# An antibody Fv against a DUF2147 protein, side chain by side chain

The starting design is an antibody Fv that sits across loops and adjoining strands of its target, a DUF2147 domain-containing protein from Alphaproteobacteria.

Starting design: VH: QVQLVQSGAEVKKPGASVKVSCKASGYTGAETIYNWVRQATGQGLEWMGWIGFNPDDTGYAQKFQGRVTMTRNTSISTAYMELSSLRSEDTAVYYCARLDLKDKKLQAEYWGQGTTVTVSS VL: QSVLTQPPSVSAAPGQKVTISCSGSSSNIGSNAVSWYQQLPGTAPKLLIYDNNKRPSGIPDRFSGSKSGTSATLGITGLQTGDEADYYCGTYGLSNSMGFVFGGGTKLTVL

Target sequence: MKISLLRSSVAIAGLLAFTVTASAASPFGTWKRPDGSTAKVSDCGGKMCGVVTSGKKSGFKMFKGIPKTGANTWAGDMWHPKMGSWMTFNGTVKLSGNQLSVKGCAIGKSMCDSETWTR

The predicted pose of the binder on its target:
Amino acid sequence: MKISLLRSSVAIAGLLAFTVTASAASPFGTWKRPDGSTAKVSDCGGKMCGVVTSGKKSGFKMFKGIPKTGANTWAGDMWHPKMGSWMTFNGTVKLSGNQLSVKGCAIGKSMCDSETWTR
Amino acid sequence: QVQLVQSGAEVKKPGASVKVSCKASGYTGAETIYNWVRQATGQGLEWMGWIGFNPDDTGYAQKFQGRVTMTRNTSISTAYMELSSLRSEDTAVYYCARLDLKDKKLQAEYWGQGTTVTVSS
Amino acid sequence: QSVLTQPPSVSAAPGQKVTISCSGSSSNIGSNAVSWYQQLPGTAPKLLIYDNNKRPSGIPDRFSGSKSGTSATLGITGLQTGDEADYYCGTYGLSNSMGFVFGGGTKLTVL
Repeated sequence: MKISLLRSSVAIAGLLAFTVTASAASPFGTWKRPDGSTAKVSDCGGKMCGVVTSGKKSGFKMFKGIPKTGANTWAGDMWHPKMGSWMTFNGTVKLSGNQLSVKGCAIGKSMCDSETWTR
Repeated sequence: QVQLVQSGAEVKKPGASVKVSCKASGYTGAETIYNWVRQATGQGLEWMGWIGFNPDDTGYAQKFQGRVTMTRNTSISTAYMELSSLRSEDTAVYYCARLDLKDKKLQAEYWGQGTTVTVSS
Repeated sequence: QSVLTQPPSVSAAPGQKVTISCSGSSSNIGSNAVSWYQQLPGTAPKLLIYDNNKRPSGIPDRFSGSKSGTSATLGITGLQTGDEADYYCGTYGLSNSMGFVFGGGTKLTVL
């Protein structure tokens, strides 16, 4: 928790700025979704896993091991909480600072969704 | 080639329920979803909802939430739509439509012949 | 009062071209691929165009589709009397329901 709100002191070590460390370079941790629920993004065998951690859909697995496909980009099969576990989306996750772009489509491009997660 | 054959016309009184069936013939090894669509005489198409592969994978249009139940029996390749608390404005032709998917892409879409439901006293 | 707005009717002579518009919003057409359906008199609808501009097997290439921004267009060239039908656009919405929505429909008369 060096990413505190009272925190400006972090400049203490130029690192400061801030605690630029794992949070700046890592997608893993807890994220807030646009609907106010939260999701936990974790490393699972060198891939990315993601699960909803609050709200009516708590426990729903949105990513079950998607590989890294580029700098700060992961892509693969995803599932949408509103559609359940049977409808597979082609999805992409991109990390940019303290934002995680989560995008995907099902049935070709017929049914798409896009969320920006924050922390 | 898949064909969808729906159950026959129904005449119902207000307050009753109707259950329309939609039986598929032909190859069904693809991932499938069923949509239900209705059309009152002289009116446009109205989407009612869909059902996916698993029993709990349903989504209903808000207008029908609480009155519609969609089910399927995969062993006999049949989908069902049940509409309860019928009113005269539910008089329509009811269609099932099946989307076959492969590799997450639409491969084919089939429509049943329609089932006329008349609600009158 | 459909979410997707289509003209109520269009007409043209045999051999001519017609276009049918479908106007929506960023949450439907702007975000999702558009499908088009043909409904001949007294019959079930038939998928005519999917994924904005793709034709299922058996649909002739005189039927075409396009999408720009929040609008989509169905084009029909070489009109035939058998093309007289109702035409619907449709798309999934990204709203809370992830549901499908049809346009209000356009009656094509071939004169």

Numbering runs sequentially along each chain rather than following an antibody scheme. All structures and binding outcomes here are predictions, with no experiment behind them.

VH Ile33, Trp50 and Asp57 gather around target Trp86. In CDR-H3, VH Leu101 rests on target Ile107, while VH Lys104 forms a salt bridge with target Asp77. VL Asn32, Ala33, Tyr92 and Leu94 follow the target from Lys109 to Asp113, and VL Met98 lies against target Lys82 and Met83.

Each candidate is made from the baseline, the best design so far, and compared with it. Its replacements are carried forward only if it comes out ahead.

## The Trp86 loop and the Ile107–Cys112 stretch

The first candidate, VH p.Gly52Ala + VH p.Asn54Tyr + VL p.Tyr92Ala, comes out behind in the prediction. The original VH residues only graze target Trp86, whereas VL Tyr92 covers target Ile107, Ser110 and Met111. Losing that ring plausibly costs packing, but the candidate has no reliable pose, and the replacements cannot be judged separately.

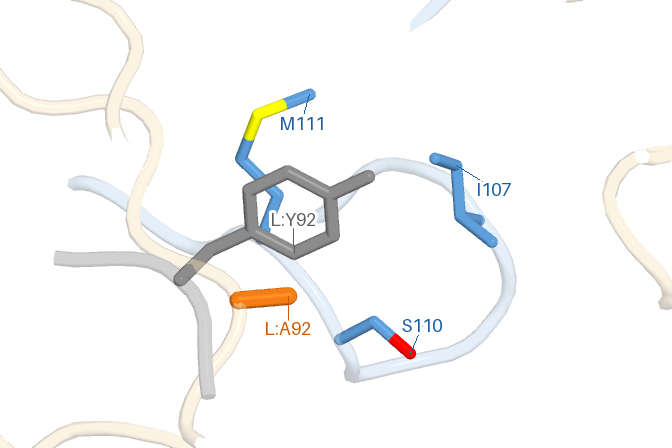
VL p.Tyr92Ala is laid onto the baseline pose, with the old side chain gray, the new one orange, and target Ile107, Ser110 and Met111 blue. Here and below, any dashes link polar atoms that lie close in one sampled model; the discussion ignores those that don't recur across predictions.

VH p.Phe53Ala + VH p.Leu101Phe also falls behind. It trims a ring that brushes target Trp86 and enlarges the leucine resting on target Ile107. A rigid phenyl group may fit less easily there, though the modelled complex is too uncertain to show it.

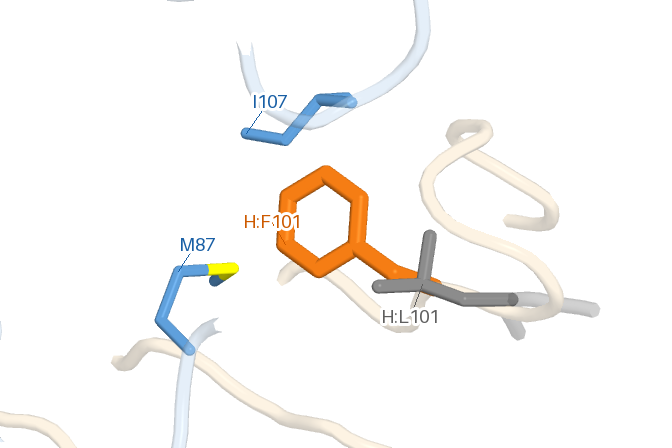
VH p.Leu101Phe is shown beside target Met87 and Ile107.

The prediction puts VH p.Asn54Asp + VL p.Asn32Gly + VL p.Tyr92Thr behind the baseline. VH Asn54 is peripheral, but VL Asn32 touches target Ser110 and hydrogen-bonds to the backbone of target Cys112. Glycine removes its amide, and threonine cannot span the surface that VL Tyr92 covers. Either loss could matter, and no dependable pose emerges.

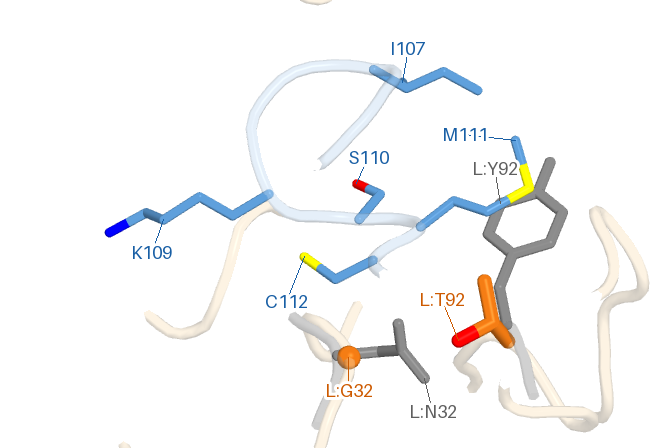
VL p.Tyr92Thr + VL p.Asn32Gly is overlaid on the baseline pose near target Ile107 and Lys109 through Cys112.

On its own, VH p.Gly52Ser comes out behind. The glycine scarcely meets target Trp86, yet a small side chain here leaves the Fv without a convincing placement. Contacts do not explain this; CDR-H2 may need the space or backbone freedom that glycine allows.

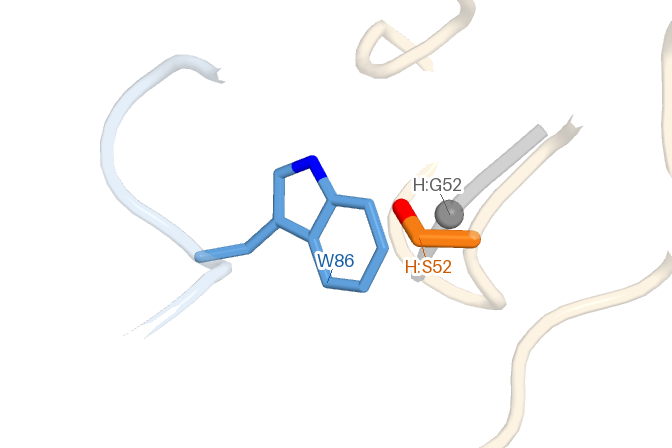
VH p.Gly52Ser is superimposed on the baseline pose next to target Trp86.

Another single replacement, VL p.Asn32Arg, trails in the prediction. Asparagine's short amide reaches the backbone of target Cys112, and the long, charged arginine probably cannot reproduce that geometry. Where it would sit instead is unresolved.

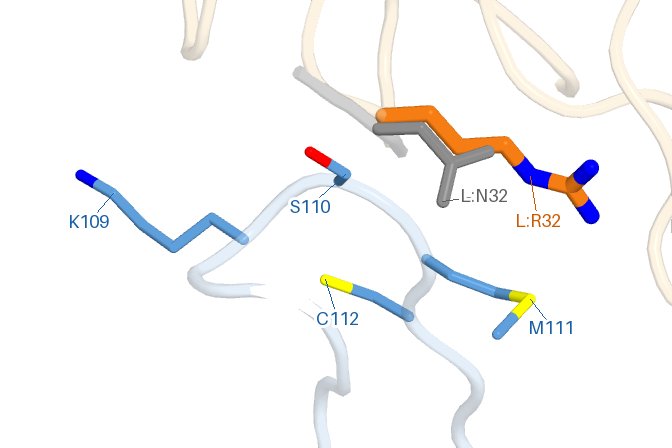
VL p.Asn32Arg is laid onto the baseline pose beside target Lys109 through Cys112.

## Asp77 and the rim of the site

VH p.Lys104Arg + VL p.Ser95Tyr ends up behind. Besides pairing with target Asp77, VH Lys104 lies on target Thr88, hydrogen-bonds to Asn90 and meets Ile107 and Gly108 backbone to backbone. Arginine keeps the charge, but its broader tip may fit poorly. The added ring at VL 95, where serine skims target Lys82, could also be responsible, and no trustworthy pose settles the question.

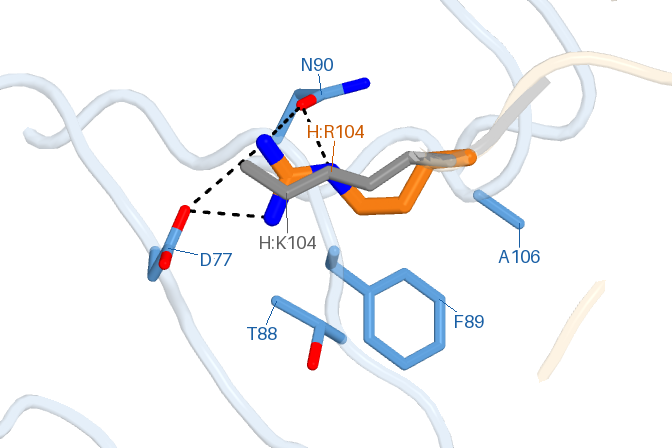
VH p.Lys104Arg appears with target Asp77, Thr88, Phe89, Asn90 and Ala106.

With VH p.Gly52Phe + VL p.Asn32Pro, the candidate comes out behind. Its placement is uncertain, but both positions have already proved sensitive alone. Phenylalanine adds bulk near target Trp86, and proline restricts the CDR-L1 backbone while removing asparagine's hydrogen-bonding groups.

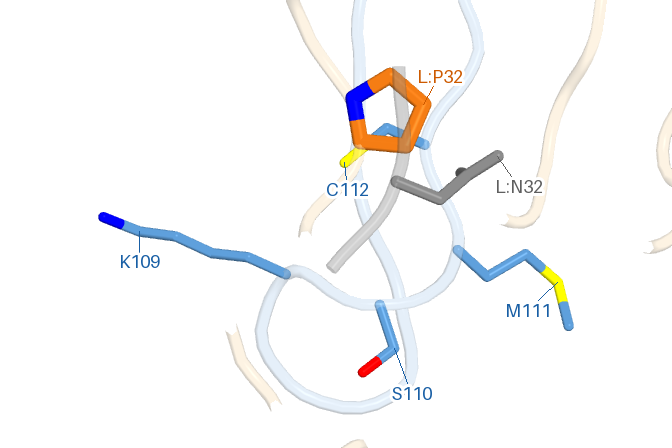
VL p.Asn32Pro is drawn against target Lys109 through Cys112.

VH p.Phe53Arg comes out ahead in the prediction and becomes the baseline. Old and new side chains alike barely reach target Trp86, so the contacts leave the gain unexplained. A flexible, polar residue may simply suit this rim better than a hydrophobic ring.

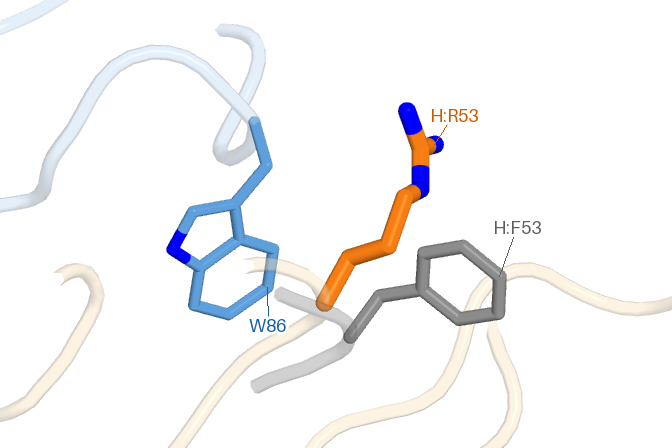
VH p.Phe53Arg is shown near target Trp86.

VH p.Lys104Asp + VL p.Leu94Tyr + VL p.Ser97Asp lands far behind. Charge reversal is the likeliest cause, since VH 104 would now present an acid to its former salt-bridge partner, target Asp77. However, the candidate has no settled pose, and it also alters VL Leu94, which rests on target Asp113, and VL Ser97, which has no regular partner.

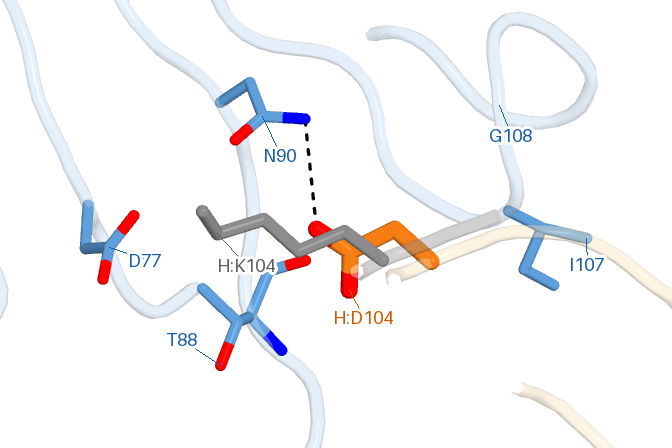
VH p.Lys104Asp appears among target Asp77, Thr88, Asn90, Ile107 and Gly108.

## The Met83–Met111 patch and the Lys109 backbone

The prediction places VH p.Ile33Leu + VL p.Met98Phe ahead, and both replacements are kept. In the outgoing baseline, VL Met98 touches only target Met83. Phenylalanine retains that contact and reaches target His80, Lys82, Phe89, Met111 and Asp113, although VL Leu94 lets go of Asp113. Meanwhile, VH 33 keeps target Trp86 but loses Met87 and Ile107. A broad ring filling a partly hydrophobic patch is a plausible source of the gain, but neither replacement is tested alone.

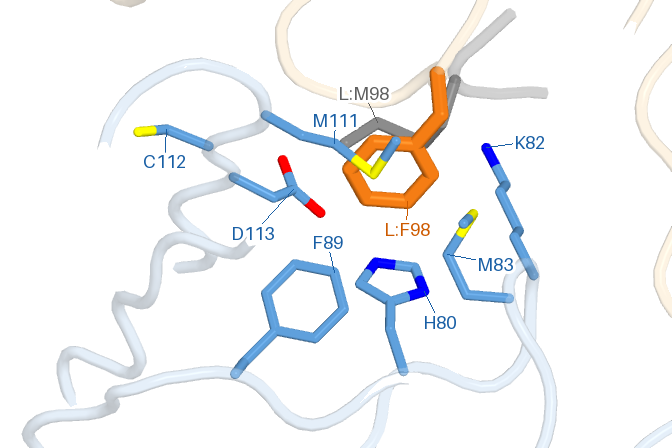
VL p.Met98Phe is shown with target His80, Lys82, Met83, Phe89, Met111 and Asp113.

VH p.Leu99Asp + VL p.Ser31Ile + VL p.Phe98Leu comes out far behind. It removes the new ring, puts a charge where VH Leu99 meets hydrophobic target Ile107, and enlarges a serine that grazes target Cys112. Lost packing and a buried acid are both reasonable suspects, with no reliable structure to distinguish them.

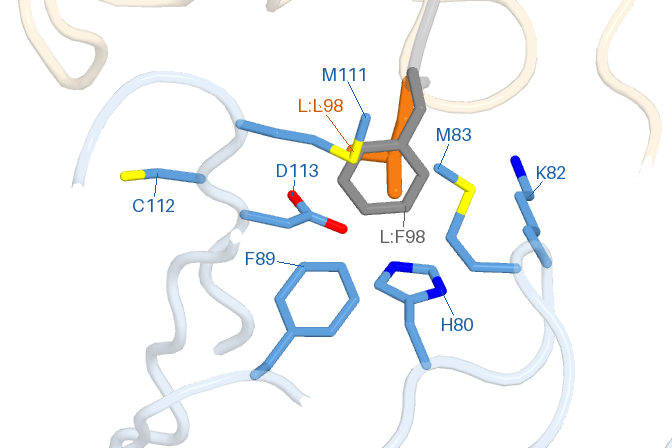
VL p.Phe98Leu is drawn beside target His80, Lys82, Met83, Phe89, Met111 and Asp113.

By itself, VL p.Asp51Tyr drops far behind in the prediction. This CDR-L2 aspartate hydrogen-bonds to the backbone of target Lys109, whereas tyrosine merely leans on that residue. The effects spread: VH Lys104 loses target Asp77 and Thr88, and VH Arg53 loses the packing it now has on target Trp86. New contacts from VH Trp50 to target Met111 and from VH Leu101 to target Trp86 apparently cannot compensate. The short acid may help align the whole interface.

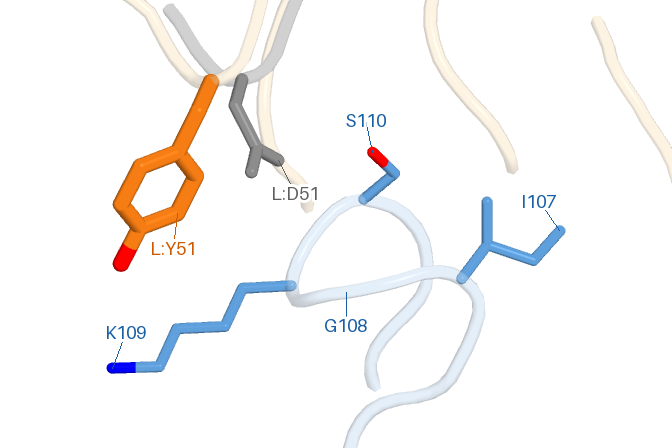
VL p.Asp51Tyr appears alongside target Ile107 through Ser110.

VH p.Leu33Val + VL p.Asp51Leu + VL p.Asn96Asp finishes behind the baseline. Valine still meets target Trp86, but VL 51 trades its hydrogen bond for contact with target Ser110, and VL 96 loses a backbone hydrogen bond to target Lys82. The pose shifts, taking VH Arg53 and Asp57 off target Trp86 and bringing that aspartate to target Gly84 and Ser85. This again suggests that light-chain hydrogen bonds hold the Fv in register.

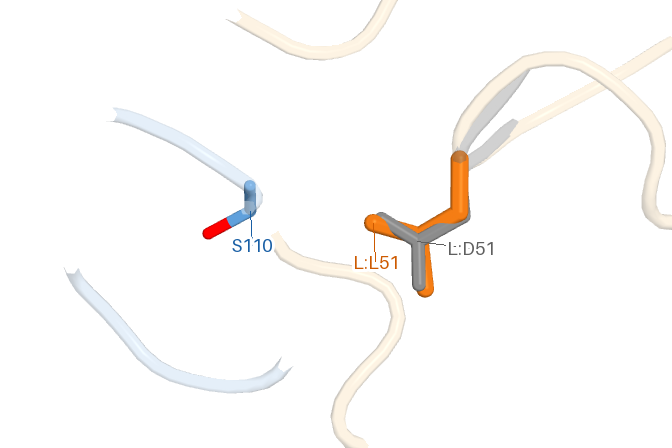
VL p.Asp51Leu is shown by target Ser110, with the old binder laid onto the new pose.

For VH p.Trp50Leu + VL p.Tyr92Ile + VL p.Ser95Tyr, the predicted result is far behind. VH Trp50 covers target Met83, and VL Tyr92 covers target Ser110 and Met111. Aromatic faces pack well against methionine, so smaller aliphatic residues may leave gaps, while the added tyrosine replaces a serine with no consistent contact. The pose is too doubtful to confirm this.

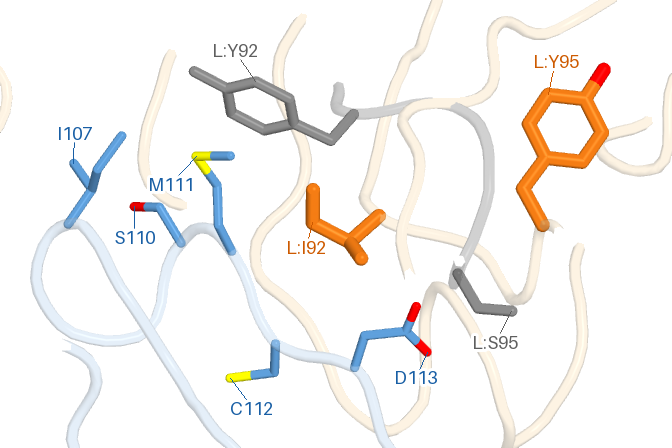
VL p.Tyr92Ile + VL p.Ser95Tyr is drawn with target Ile107 and Ser110 through Asp113.

## Around the Trp86 ring

VH p.Arg53Thr comes out behind in the prediction. Arginine lies against target Trp86 in this baseline, whereas threonine hardly reaches it. The short, branched side chain probably lacks the necessary length.

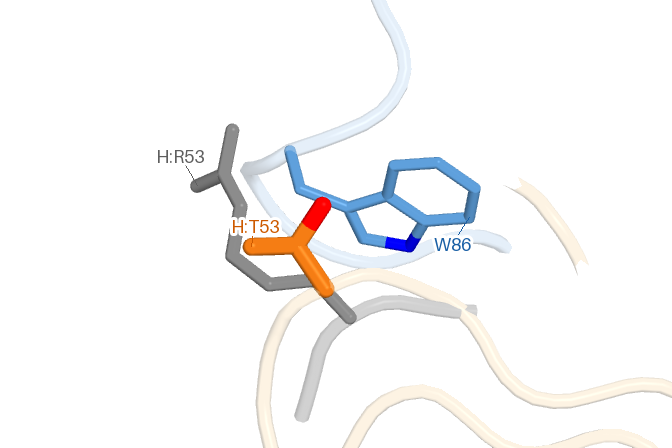
VH p.Arg53Thr is shown next to target Trp86.

VH p.Arg53Gln + VH p.Leu101Ile moves ahead and forms the next baseline. Glutamine maintains the packing on target Trp86, suggesting that VH 53 needs reach and polarity more than a positive charge. Isoleucine keeps target Ile107 and exchanges Met87 for Trp86. Either replacement, or both, could supply the benefit.

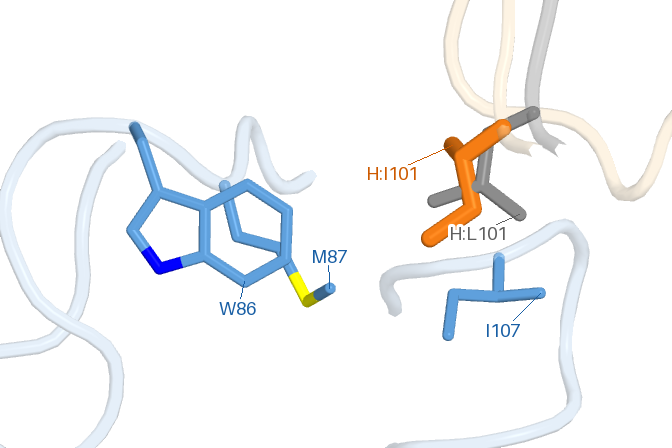
VH p.Leu101Ile appears with target Trp86, Met87 and Ile107.

VH p.Glu31Ile + VH p.Asp57Ser + VL p.Tyr92Trp comes out ahead in the prediction and is carried forward. Isoleucine offers target Trp86 a hydrophobic neighbour in place of an acid, and serine preserves the hydrogen bond to Trp86 without aspartate's packing. The larger ring at VL 92 still covers target Ser110 and Met111.

Elsewhere, VH Trp50 gains target Met111, VH Lys104 gains target Phe89, and VL Asn32 adds a hydrogen bond to the target's Met111 backbone. In exchange, VH Leu33 and Ile101 leave target Trp86, and VH Lys104 loses its hydrogen bond to target Asn90. Less charge around the target's indole may help, but no single replacement can claim the credit.

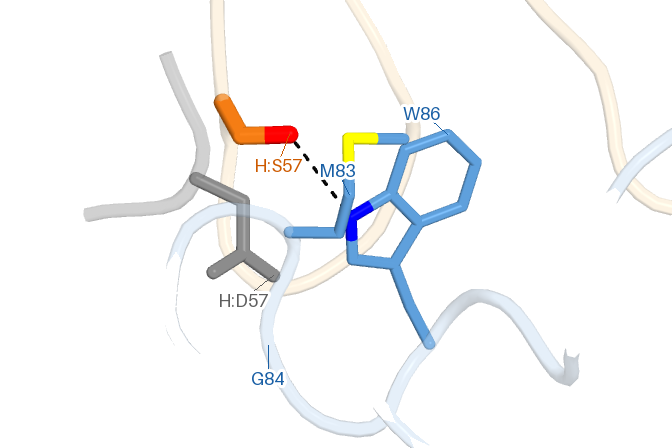
VH p.Asp57Ser is drawn near target Met83, Gly84 and Trp86.

## The interface as a whole

This last candidate is the best overall, coming out far ahead of the start with a confidently predicted interface. It carries VH Ile31, Leu33, Gln53, Ser57 and Ile101, together with VL Trp92 and Phe98.

Final design: VH: QVQLVQSGAEVKKPGASVKVSCKASGYTGAITLYNWVRQATGQGLEWMGWIGQNPDSTGYAQKFQGRVTMTRNTSISTAYMELSSLRSEDTAVYYCARLDIKDKKLQAEYWGQGTTVTVSS VL: QSVLTQPPSVSAAPGQKVTISCSGSSSNIGSNAVSWYQQLPGTAPKLLIYDNNKRPSGIPDRFSGSKSGTSATLGITGLQTGDEADYYCGTWGLSNSFGFVFGGGTKLTVL

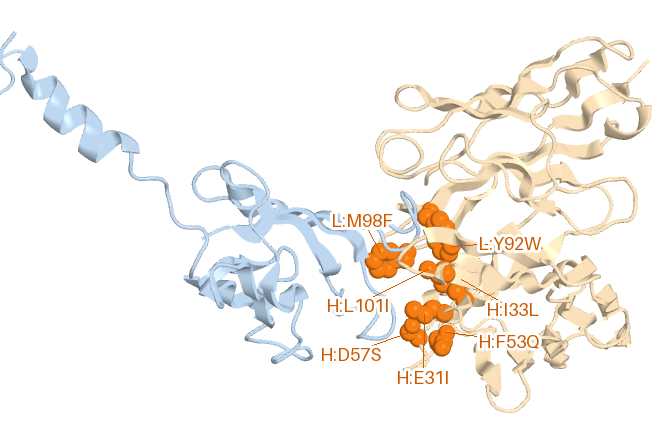
The final complex shows the target in pale blue and the binder in pale orange, with side chains that differ from the start as orange spheres.

The predictions favor aromatic side chains at VH 50, VL 92 and VL 98 over the patch containing target Met83 and Met111, and aliphatic ones at VH 101 and 106 against target Ile107. Around target Trp86, they favor a combination of a hydrophobic residue at VH 31, a long polar one at VH 53, the existing VH Pro55 and a small hydrogen-bonding residue at VH 57.

They also favor keeping the polar anchors: VH Lys104 opposite target Asp77, and VL Asn32, Ala33 and Asp51 along the target backbone from Lys109 to Cys112. Single replacements argue most directly against adding a side chain at VH Gly52, putting a short one at VH 53, or placing bulky residues at VL 32 and 51. Combined replacements suggest, less certainly, avoiding acids at VH 99 and 104 and the loss of the rings that cover the target's methionines.